Student: The target is GreA, a bacterial transcription elongation factor. Its sequence is: MAYNYITQEGYDKILAELAELESVQRPEISRQIAEARDKGDLSENAEYDAAKEAQGILETKIAQLKGLIANARIIDESQVSTESVQILNKVTIKNVKTGVVMAYTLVSDSEANLKENKISVNTPIAQGLMGKKIGDLVSIKVPSGLVEFEIIDITL

The starting nanobody is: QWQLVESGGGLVQAGGSLRLSCTASGFTFGNYIMGWYRQTAGNEREWVAFIQFGGITLYADSVKGRFTISRDNAKNTVYLQMNSLKPEDTAVYYCAAFLIDEEDAYVVYEYWGQGTPVTVSS

The predicted pose of the binder on its target:
């Protein structure tokens, strides 16, 4: 059984999202299904089908979040090192060919969010970075061949 | 296609300030990085500052504390505020934009401005 290694903040966010889904969205979709069934017009099946699809998506999301909570193991952030790349590190990399510099924080799948510059440890780039040190070159296989990155900084 | 238009370069005395602007058009929604390179005669272009999709800013050591990169998403414009300028900052400054693959972090497309010269007199 795989554990979901997650920050306290990430755990709390999952709990909040689960509560919203269960207390607000689930009852609303149930209401939409009931209303679609009560209508006697040409669009009845379309509205019912859409509401049922939304229900399926919602219940899948709820089950996913419950699984993440049930398997959660909260990371002791005080024990995270920056000697070599590991989860919760902010890694600054330079694309060797283009000179583009970027930084990402490595997190679990459940905490991944590009708008916060957080990428999952399960992405190809994160997998290539794991265990490497400042100054190391990392090669990532992409559809057009290999891309090289240099690790220029590791922080929290 | 993305088009990048730079402005704000010129001649300034050491210790002075300039603000460079780069307006982008033709943006597609996605994971992108924008920023600035500079090039002195006889040398390769070197990075100066980048701003990522999520707002993280990154600076070359030579400009940390003196230069600030920022963006105005409503205007699709990235700014480079250059303070405490030194003669060593004399270069042609290029705006660049890079569309980054969300999982592999490789550059999908790259776009360059025409360059704007900055001269810092001693």
């Amino acid at each position: 059984m795989a554990y979901n290694y997650i920050t306290q903040e990430g755990y709390d966010k999952i709990l909040a999202e689960l509560a919203e889904l269960e207390s607000v969205q689930r009852p609303e979709i149930s209401r939409q299904i009931a209303e679609a069934r009560d209508k006697g017009d040409l669009s009845e099946n379309a509205e019912y089908d859409a509401a049922k699809e939304a229900q399926g998506i919602l219940e899948t999301k709820i089950a996913q979040l419950k699984g993440l909570i049930a398997n959660a193991r909260i990371i002791d952030e005080s024990q995270v090192s920056t000697e070599s790349v590991q989860i919760l590190n902010k890694v600054t990399i330079k694309n060797v060919k283009t000179g583009v510099v970027m930084a990402y924080t490595l997190v679990s799948d459940s905490e991944a969010n590009l708008k916060e510059n957080k990428i999952s440890v399960n992405t190809p780039i994160a997998q290539g970075l794991m265990g490497k040190k400042i100054g190391d070159l990392v090669s990532i296989k992409v559809p057009s061949g290999l891309v090289e990155f240099e690790i220029i900084d590791i922080t929290l | 296609q993305w088009q990048l238009v730079e402005s704000g370069g010129g001649l300034v005395q050491a210790g002075g300030s300039l603000r460079l602007s780069c307006t982008a058009s033709g943006f597609t929604f996605g994971n992108y990085i924008m920023g600035w390179y500079r090039q002195t005669a006889g040398n390769e272009r070197e990075w100066v500052a980048f701003i990522q999709f999520g707002g993280i800013t990154l600076y070359a050591d030579s400009v940390k504390g003196r230069f600030t990169i920022s963006r105005d998403n409503a205007k699709n414009t990235v700014y480079l505020q250059m303070n405490s300028l030194k003669p060593e900052d004399t270069a042609v400054y290029y705006c660049a934009a890079f569309l980054i693959d969300e999982e592999d972090a490789y550059v999908v497309y790259e776009y360059w401005g025409q360059g704007t010269p900055v001269t810092v007199s001693s």

Where is the site?

Tutor: It spans strands, loops and the edge of a helix, mixing hydrophobic side chains with exposed backbone. All structures and binding effects here are computed predictions rather than experimental measurements. Numbering is sequential along each chain, with no antibody scheme, and swaps are always in the binder.

Student: What does L58→H in CDR2 do?

Tutor: It is predicted to boost binding and becomes the running best. Histidine keeps leucine's contacts with target V101 and M102 but loses A103. Binder F50 gains target G99, while framework Y37 loses its hydrogen bond to target V100's backbone. These contacts don't clearly explain the gain.

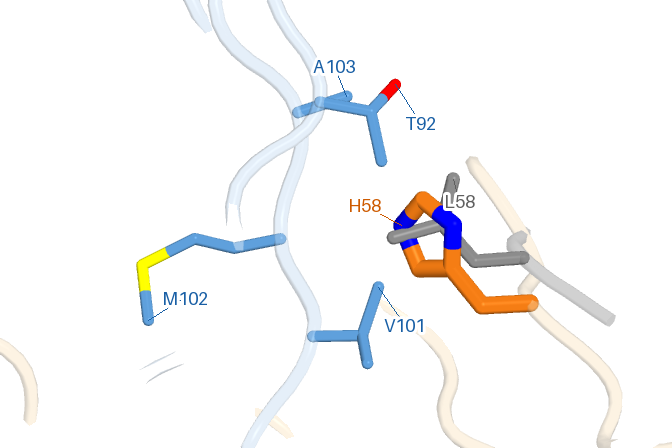
L58→H beside target V101, M102 and A103, with the old side chain gray, the new orange and target residues blue. The close-ups each come from a single predicted structure, whose polar contacts are dashed; the description keeps to bonds found in a majority of the models.

Student: And I100→Y in CDR3?

Tutor: Predicted binding is sharply reduced. Isoleucine rests against target M102, whereas the tyrosine variant cannot be placed reliably. The ring may be too bulky.

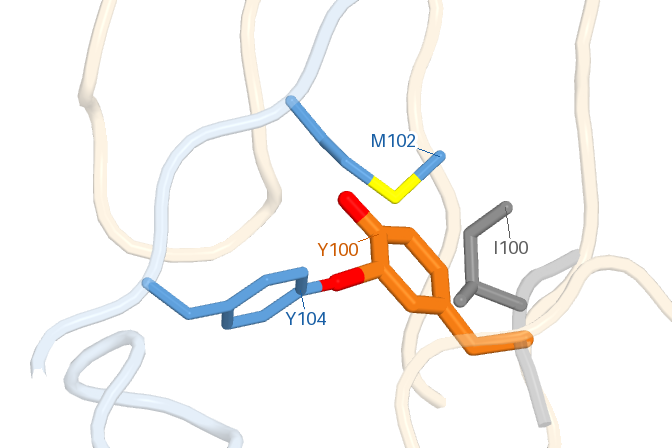
I100→Y beside target M102 and Y104.

Student: What about Q52→L in CDR2?

Tutor: That variant is far less likely to bind, by the model. Glutamine touches target M102 and A103, and hydrogen-bonds to A103's backbone and N117. Leucine's side chain cannot form such bonds, which may be why no dependable pose emerges.

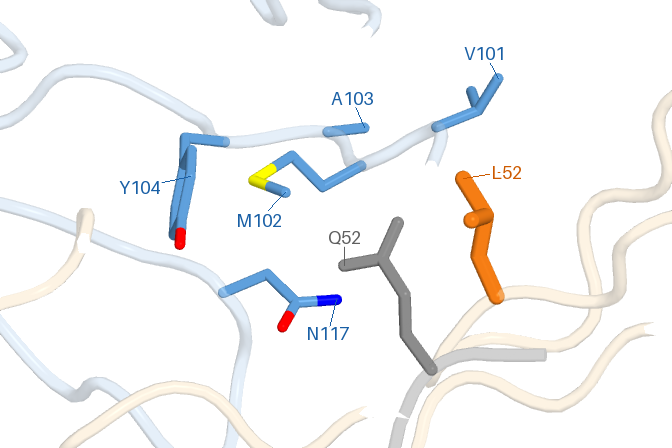
Q52→L beside target M102, A103 and N117.

Student: How does H58→Y fare?

Tutor: It is predicted to diminish binding greatly. Histidine lies against target V101 and M102; with tyrosine, the docking is uncertain. Since leucine and histidine both fit, size may be the limit.

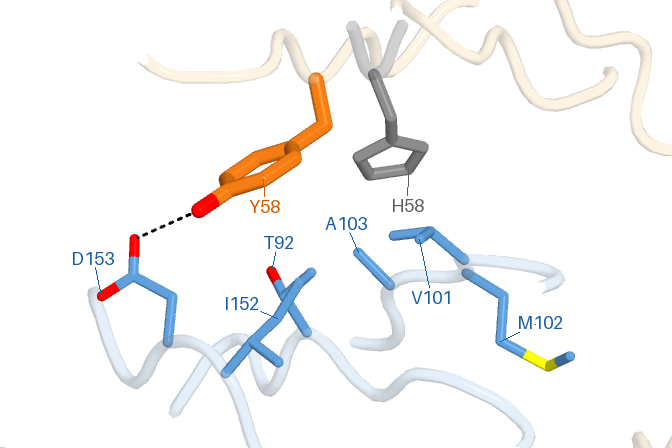
H58→Y beside target V101, M102 and A103.

Student: And D104→G in CDR3?

Tutor: Predicted binding is greatly reduced. Aspartate's contacts with target P124 and V142 give way to a hydrogen bond from glycine's backbone to target Y104. Glycine's flexibility may let the loop settle less favorably.

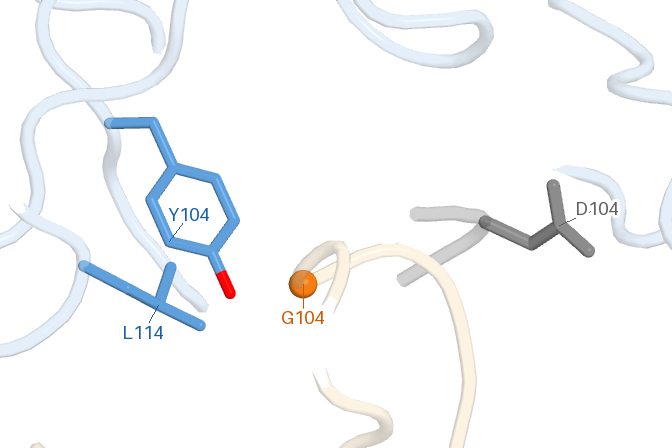
D104→G near target Y104 and L114, with the old binder laid onto the new pose.

Student: What about F98→L/E103→Y/D104→N/Y106→F, all in CDR3?

Tutor: By the model, this variant is much less likely to bind. Beforehand, binder F98 meets target V100, binder E103 grazes the region around target P124, and binder D104 and Y106 together cover target P124, V142 and V147. Afterward there is no trustworthy pose, and no single swap can be blamed.

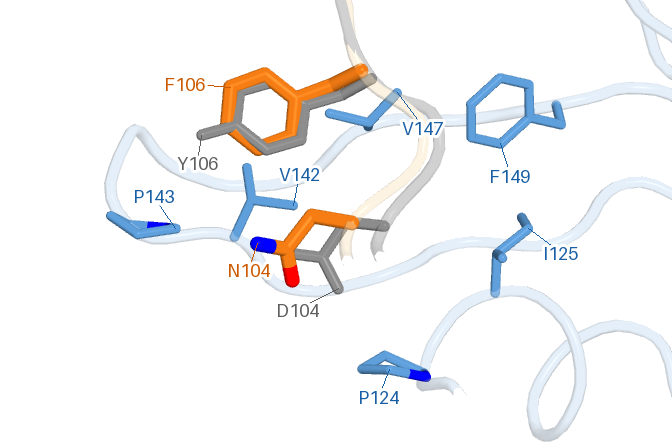
D104→N/Y106→F beside target P124, V142 and V147.

Student: What does F53→V in CDR2 do?

Tutor: Predicted binding is improved, and the swap joins H58 in the running best. Phenylalanine leans on target K115, which valine only brushes. The ring seems dispensable, though the contacts don't explain the improvement.

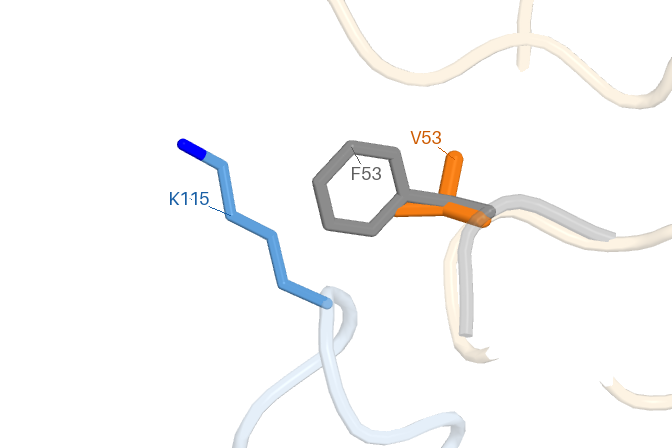
F53→V beside target K115.

Student: And nearby F50→Y?

Tutor: It is predicted to diminish binding sharply. Both rings contact target V100 and V101, and tyrosine replaces packing against target G99 with a hydrogen bond to its backbone. Perhaps that bond doesn't repay the cost of stripping water from the hydroxyl.

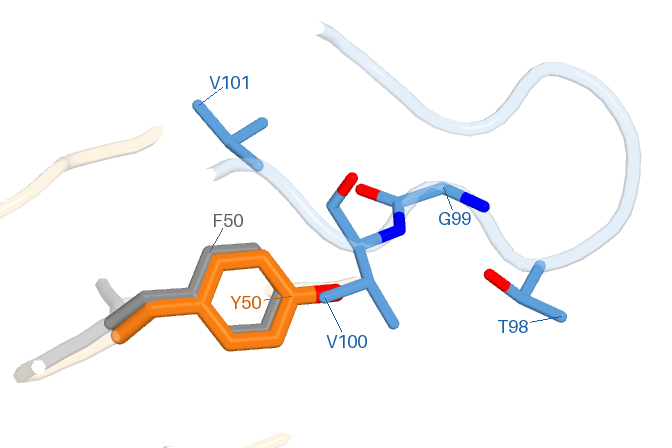
F50→Y beside target G99, V100 and V101.

Student: How about I100→E?

Tutor: Predicted binding is strongly reduced. Isoleucine now only skims target M102 and Y104. Glutamate hydrogen-bonds to that tyrosine, but binder Q52 loses its bond to target N117. That loss, or a charge in hydrophobic surroundings, may outweigh the new bond.

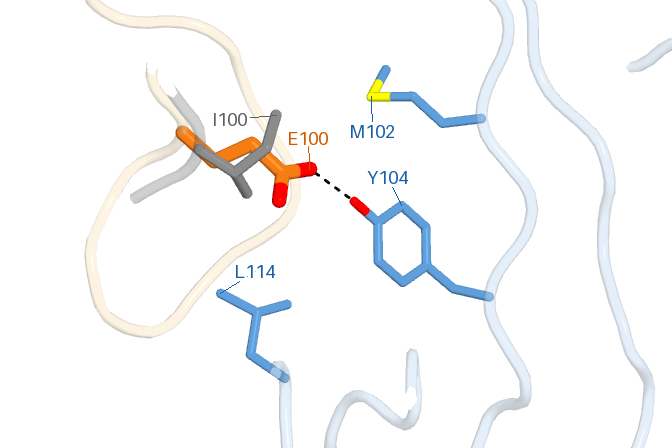
I100→E beside target M102, Y104 and L114.

Student: And D101→L in CDR3?

Tutor: The variant is far less likely to bind, by the model. Aspartate hardly reaches target L114, yet leucine leaves no credible placement. Contacts don't explain this; aspartate might help shape the loop.

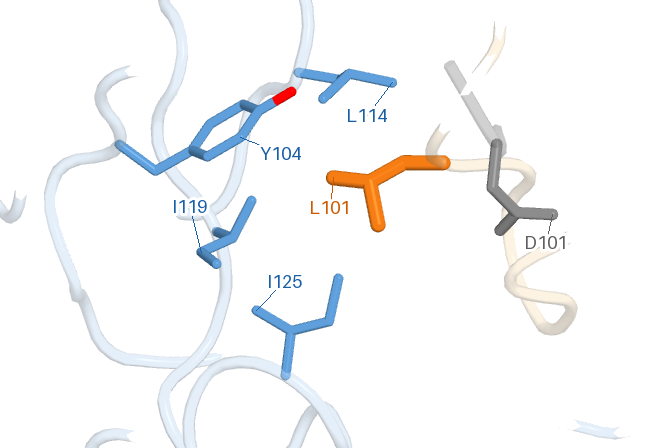
D101→L near target Y104, L114 and I119.

Student: What about E103→Q/D104→Y/A105→L/Y106→N?

Tutor: Together they are predicted to boost binding, and all enter the running best. Binder E103 only grazes the target, whereas Q103 meets target P124 and forms a backbone-to-backbone hydrogen bond with I125. Binder Y104 trades aspartate's current hydrogen bonds, to target T123 and the I125 backbone, for packing against target P124, I140, V142 and P143.

Binder L105 keeps alanine's contacts with target Y104 and I119 and adds M102 and I125. Binder position 106 shifts from target I125, V142 and P143 to V142 and V147, while binder I33 loosens from target M102. Fuller hydrophobic coverage plausibly helps, but the credit belongs to the group.

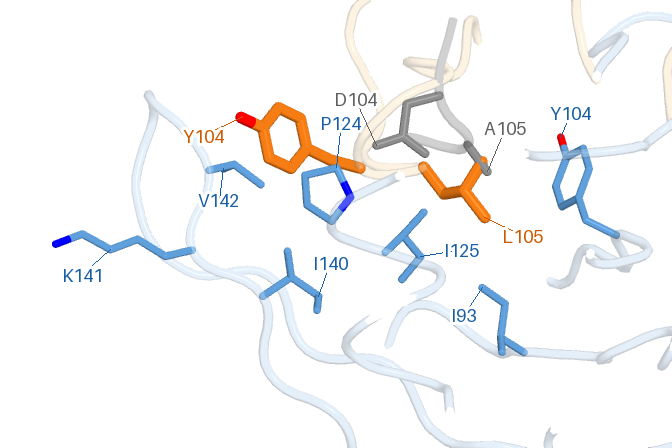
D104→Y/A105→L near target Y104, P124, I125 and V142, with the old binder laid onto the new pose.

Student: How does V53→F/Y104→D/L105→F/V108→I fare?

Tutor: Predicted binding is greatly reduced. Binder D104 retains only target V142 from tyrosine's patch, binder Q103 loses its packing and backbone bond, and binder position 53 leaves target K115. Binder F105 adds target F149, while position 108 has no stable contact either way. The losses around target P124 may matter most, though no swap is isolated.

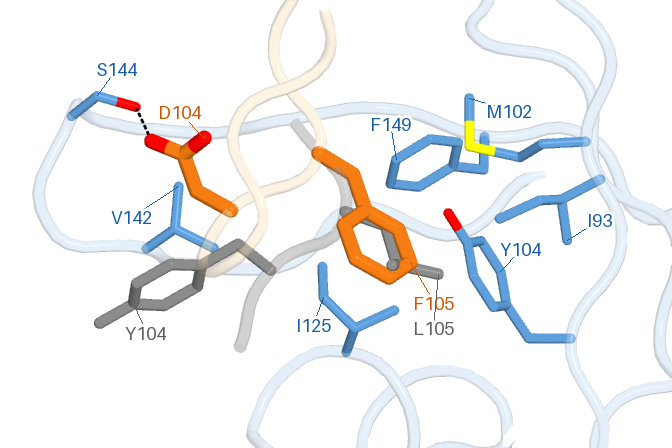
Y104→D/L105→F beside target I125, V142 and F149.

Student: And G54→D/F98→S/E102→Y/N106→V?

Tutor: This set is predicted to diminish binding severely. Binder D54 hydrogen-bonds to target N117, which glycine merely brushes, and binder Y102 reaches beyond target L114 to Y104 and I119. However, binder S98 loses target V100, binder V106 loses target V142, and binder Y37 and F50 lose target T98 and G99 respectively. The additions apparently cannot offset these losses.

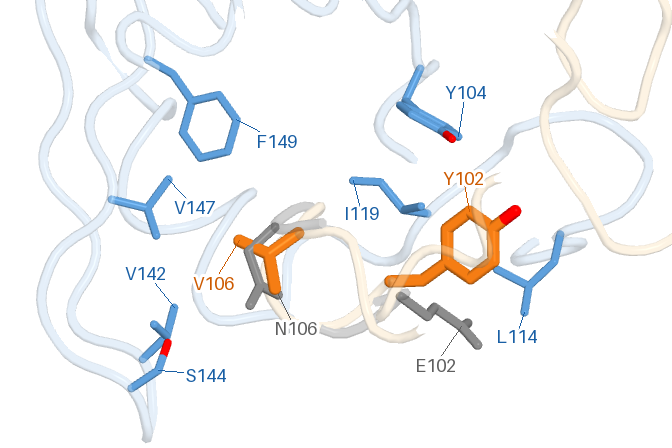
E102→Y/N106→V beside target Y104, L114, V142 and V147.

Student: What does I33→L in CDR1 do?

Tutor: Predicted binding is essentially unchanged, so the running best keeps isoleucine. Light contact with target M102 and Y104 becomes packing against V100, seemingly an even trade between similar side chains.

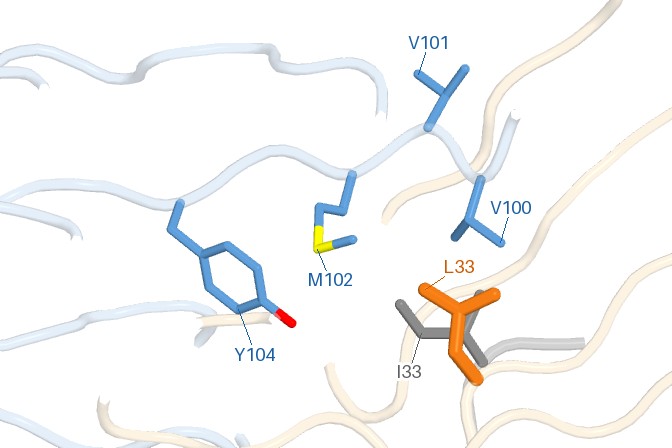
I33→L beside target V100, M102 and Y104.

Student: What about Q52→L on this running best?

Tutor: Again it is much less likely to bind, by the model. Leucine touches target M102 and N117, but glutamine's hydrogen bonds to target A103 and N117 vanish, and binder Q103 slips off target P124. This supports the inference that the amide matters.

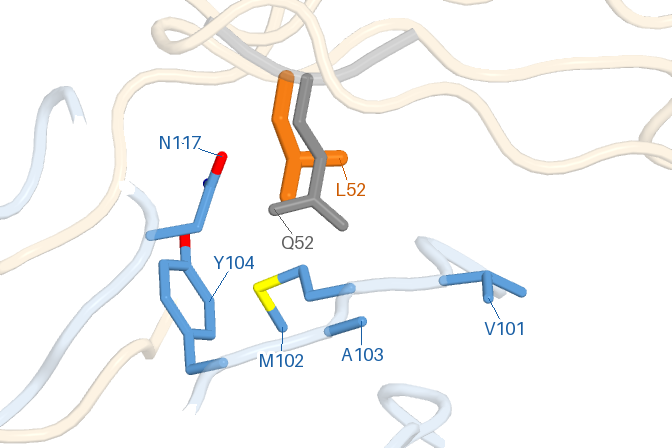
Q52→L beside target M102, A103 and N117.

Student: And F50→H/V53→N/Y104→N/E110→S?

Tutor: Predicted binding is reduced. Of the earlier aromatic contacts, binder H50 keeps only target V100, and binder N104 only target V142. Binder N53 exchanges target K115 for a backbone-mediated bond to N117, while binder S110 and Y37 lose a faint contact and a hydrogen bond, respectively, with target T98. Thinner hydrophobic packing is a plausible cause.

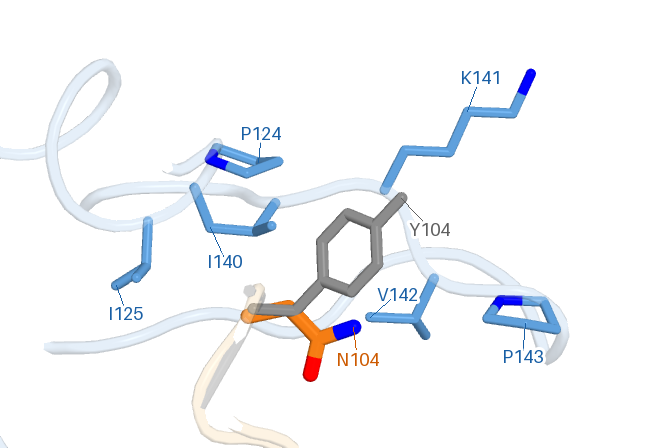
Y104→N beside target P124, I140, V142 and P143.

Student: How about Q52→L/I56→R/Q103→M/L105→F?

Tutor: The combination is predicted to diminish binding greatly. The original residues engage target A103, N117, P124 and the patch around I119; their replacements yield no reliable pose. Q52→L is unfavorable alone and might suffice, so the other swaps can't be judged.

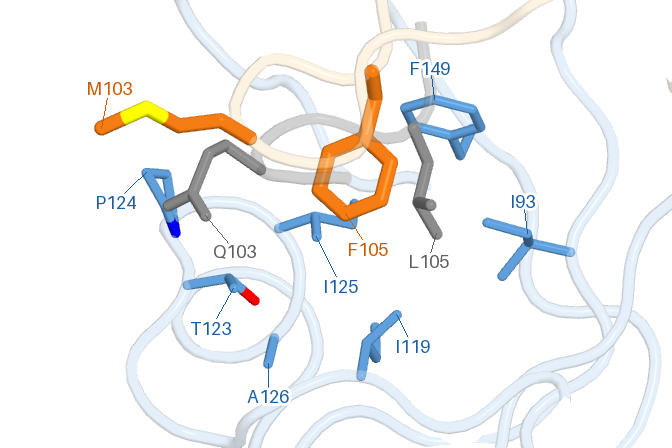
Q103→M/L105→F near target I119, P124 and I125, with the variant laid onto the earlier design's pose.

Student: And Q103→E?

Tutor: Predicted binding is about unchanged, and glutamine stays. Glutamate loses the contact with target P124 but preserves the backbone bond to I125, suggesting that the backbone matters more here than amide versus acid.

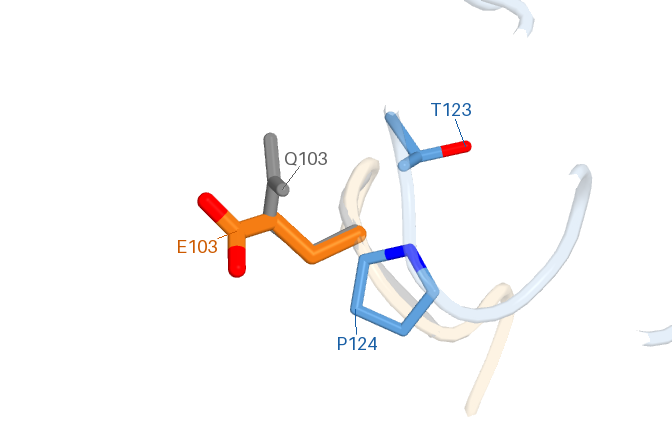
Q103→E beside target T123 and P124.

Student: Which design is best overall?

Tutor: The one carrying F53→V/L58→H/E103→Q/D104→Y/A105→L/Y106→N. Its predicted binding is greatly improved over the start, and its interface is modelled with confidence. Its sequence is: QWQLVESGGGLVQAGGSLRLSCTASGFTFGNYIMGWYRQTAGNEREWVAFIQVGGITHYADSVKGRFTISRDNAKNTVYLQMNSLKPEDTAVYYCAAFLIDEQYLNVVYEYWGQGTPVTVSS

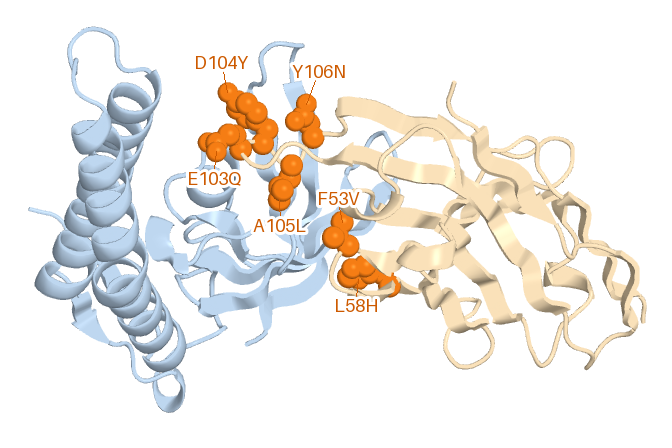
The final complex, with the target pale blue, the binder pale orange and side chains that differ from the start as orange spheres.

Student: So what does this target want from a binder?

Tutor: The predictions favor hydrophobic coverage with well-placed hydrogen bonds. Along target T98 to A103, that means binder Y37 bonding to backbone, aromatic W47, F50 and F98 against the valines, histidine at 58, and the Q52 amide bridging target A103 and N117. Valine is preferred to phenylalanine at binder 53.

In CDR3, they favor a combination: a backbone bond from binder 103 to target I125, tyrosine at 104 over target P124, I140, V142 and P143, leucine at 105 against target M102, Y104, I119 and I125, and asparagine at 106 beside target V142 and V147.

In the binder, they tolerate leucine at 33 and glutamate at 103, but argue against leucine at 52 or 101, tyrosine at 50, 58 or 100, glutamate at 100, and glycine at 104, even where the swap brings a new hydrogen bond.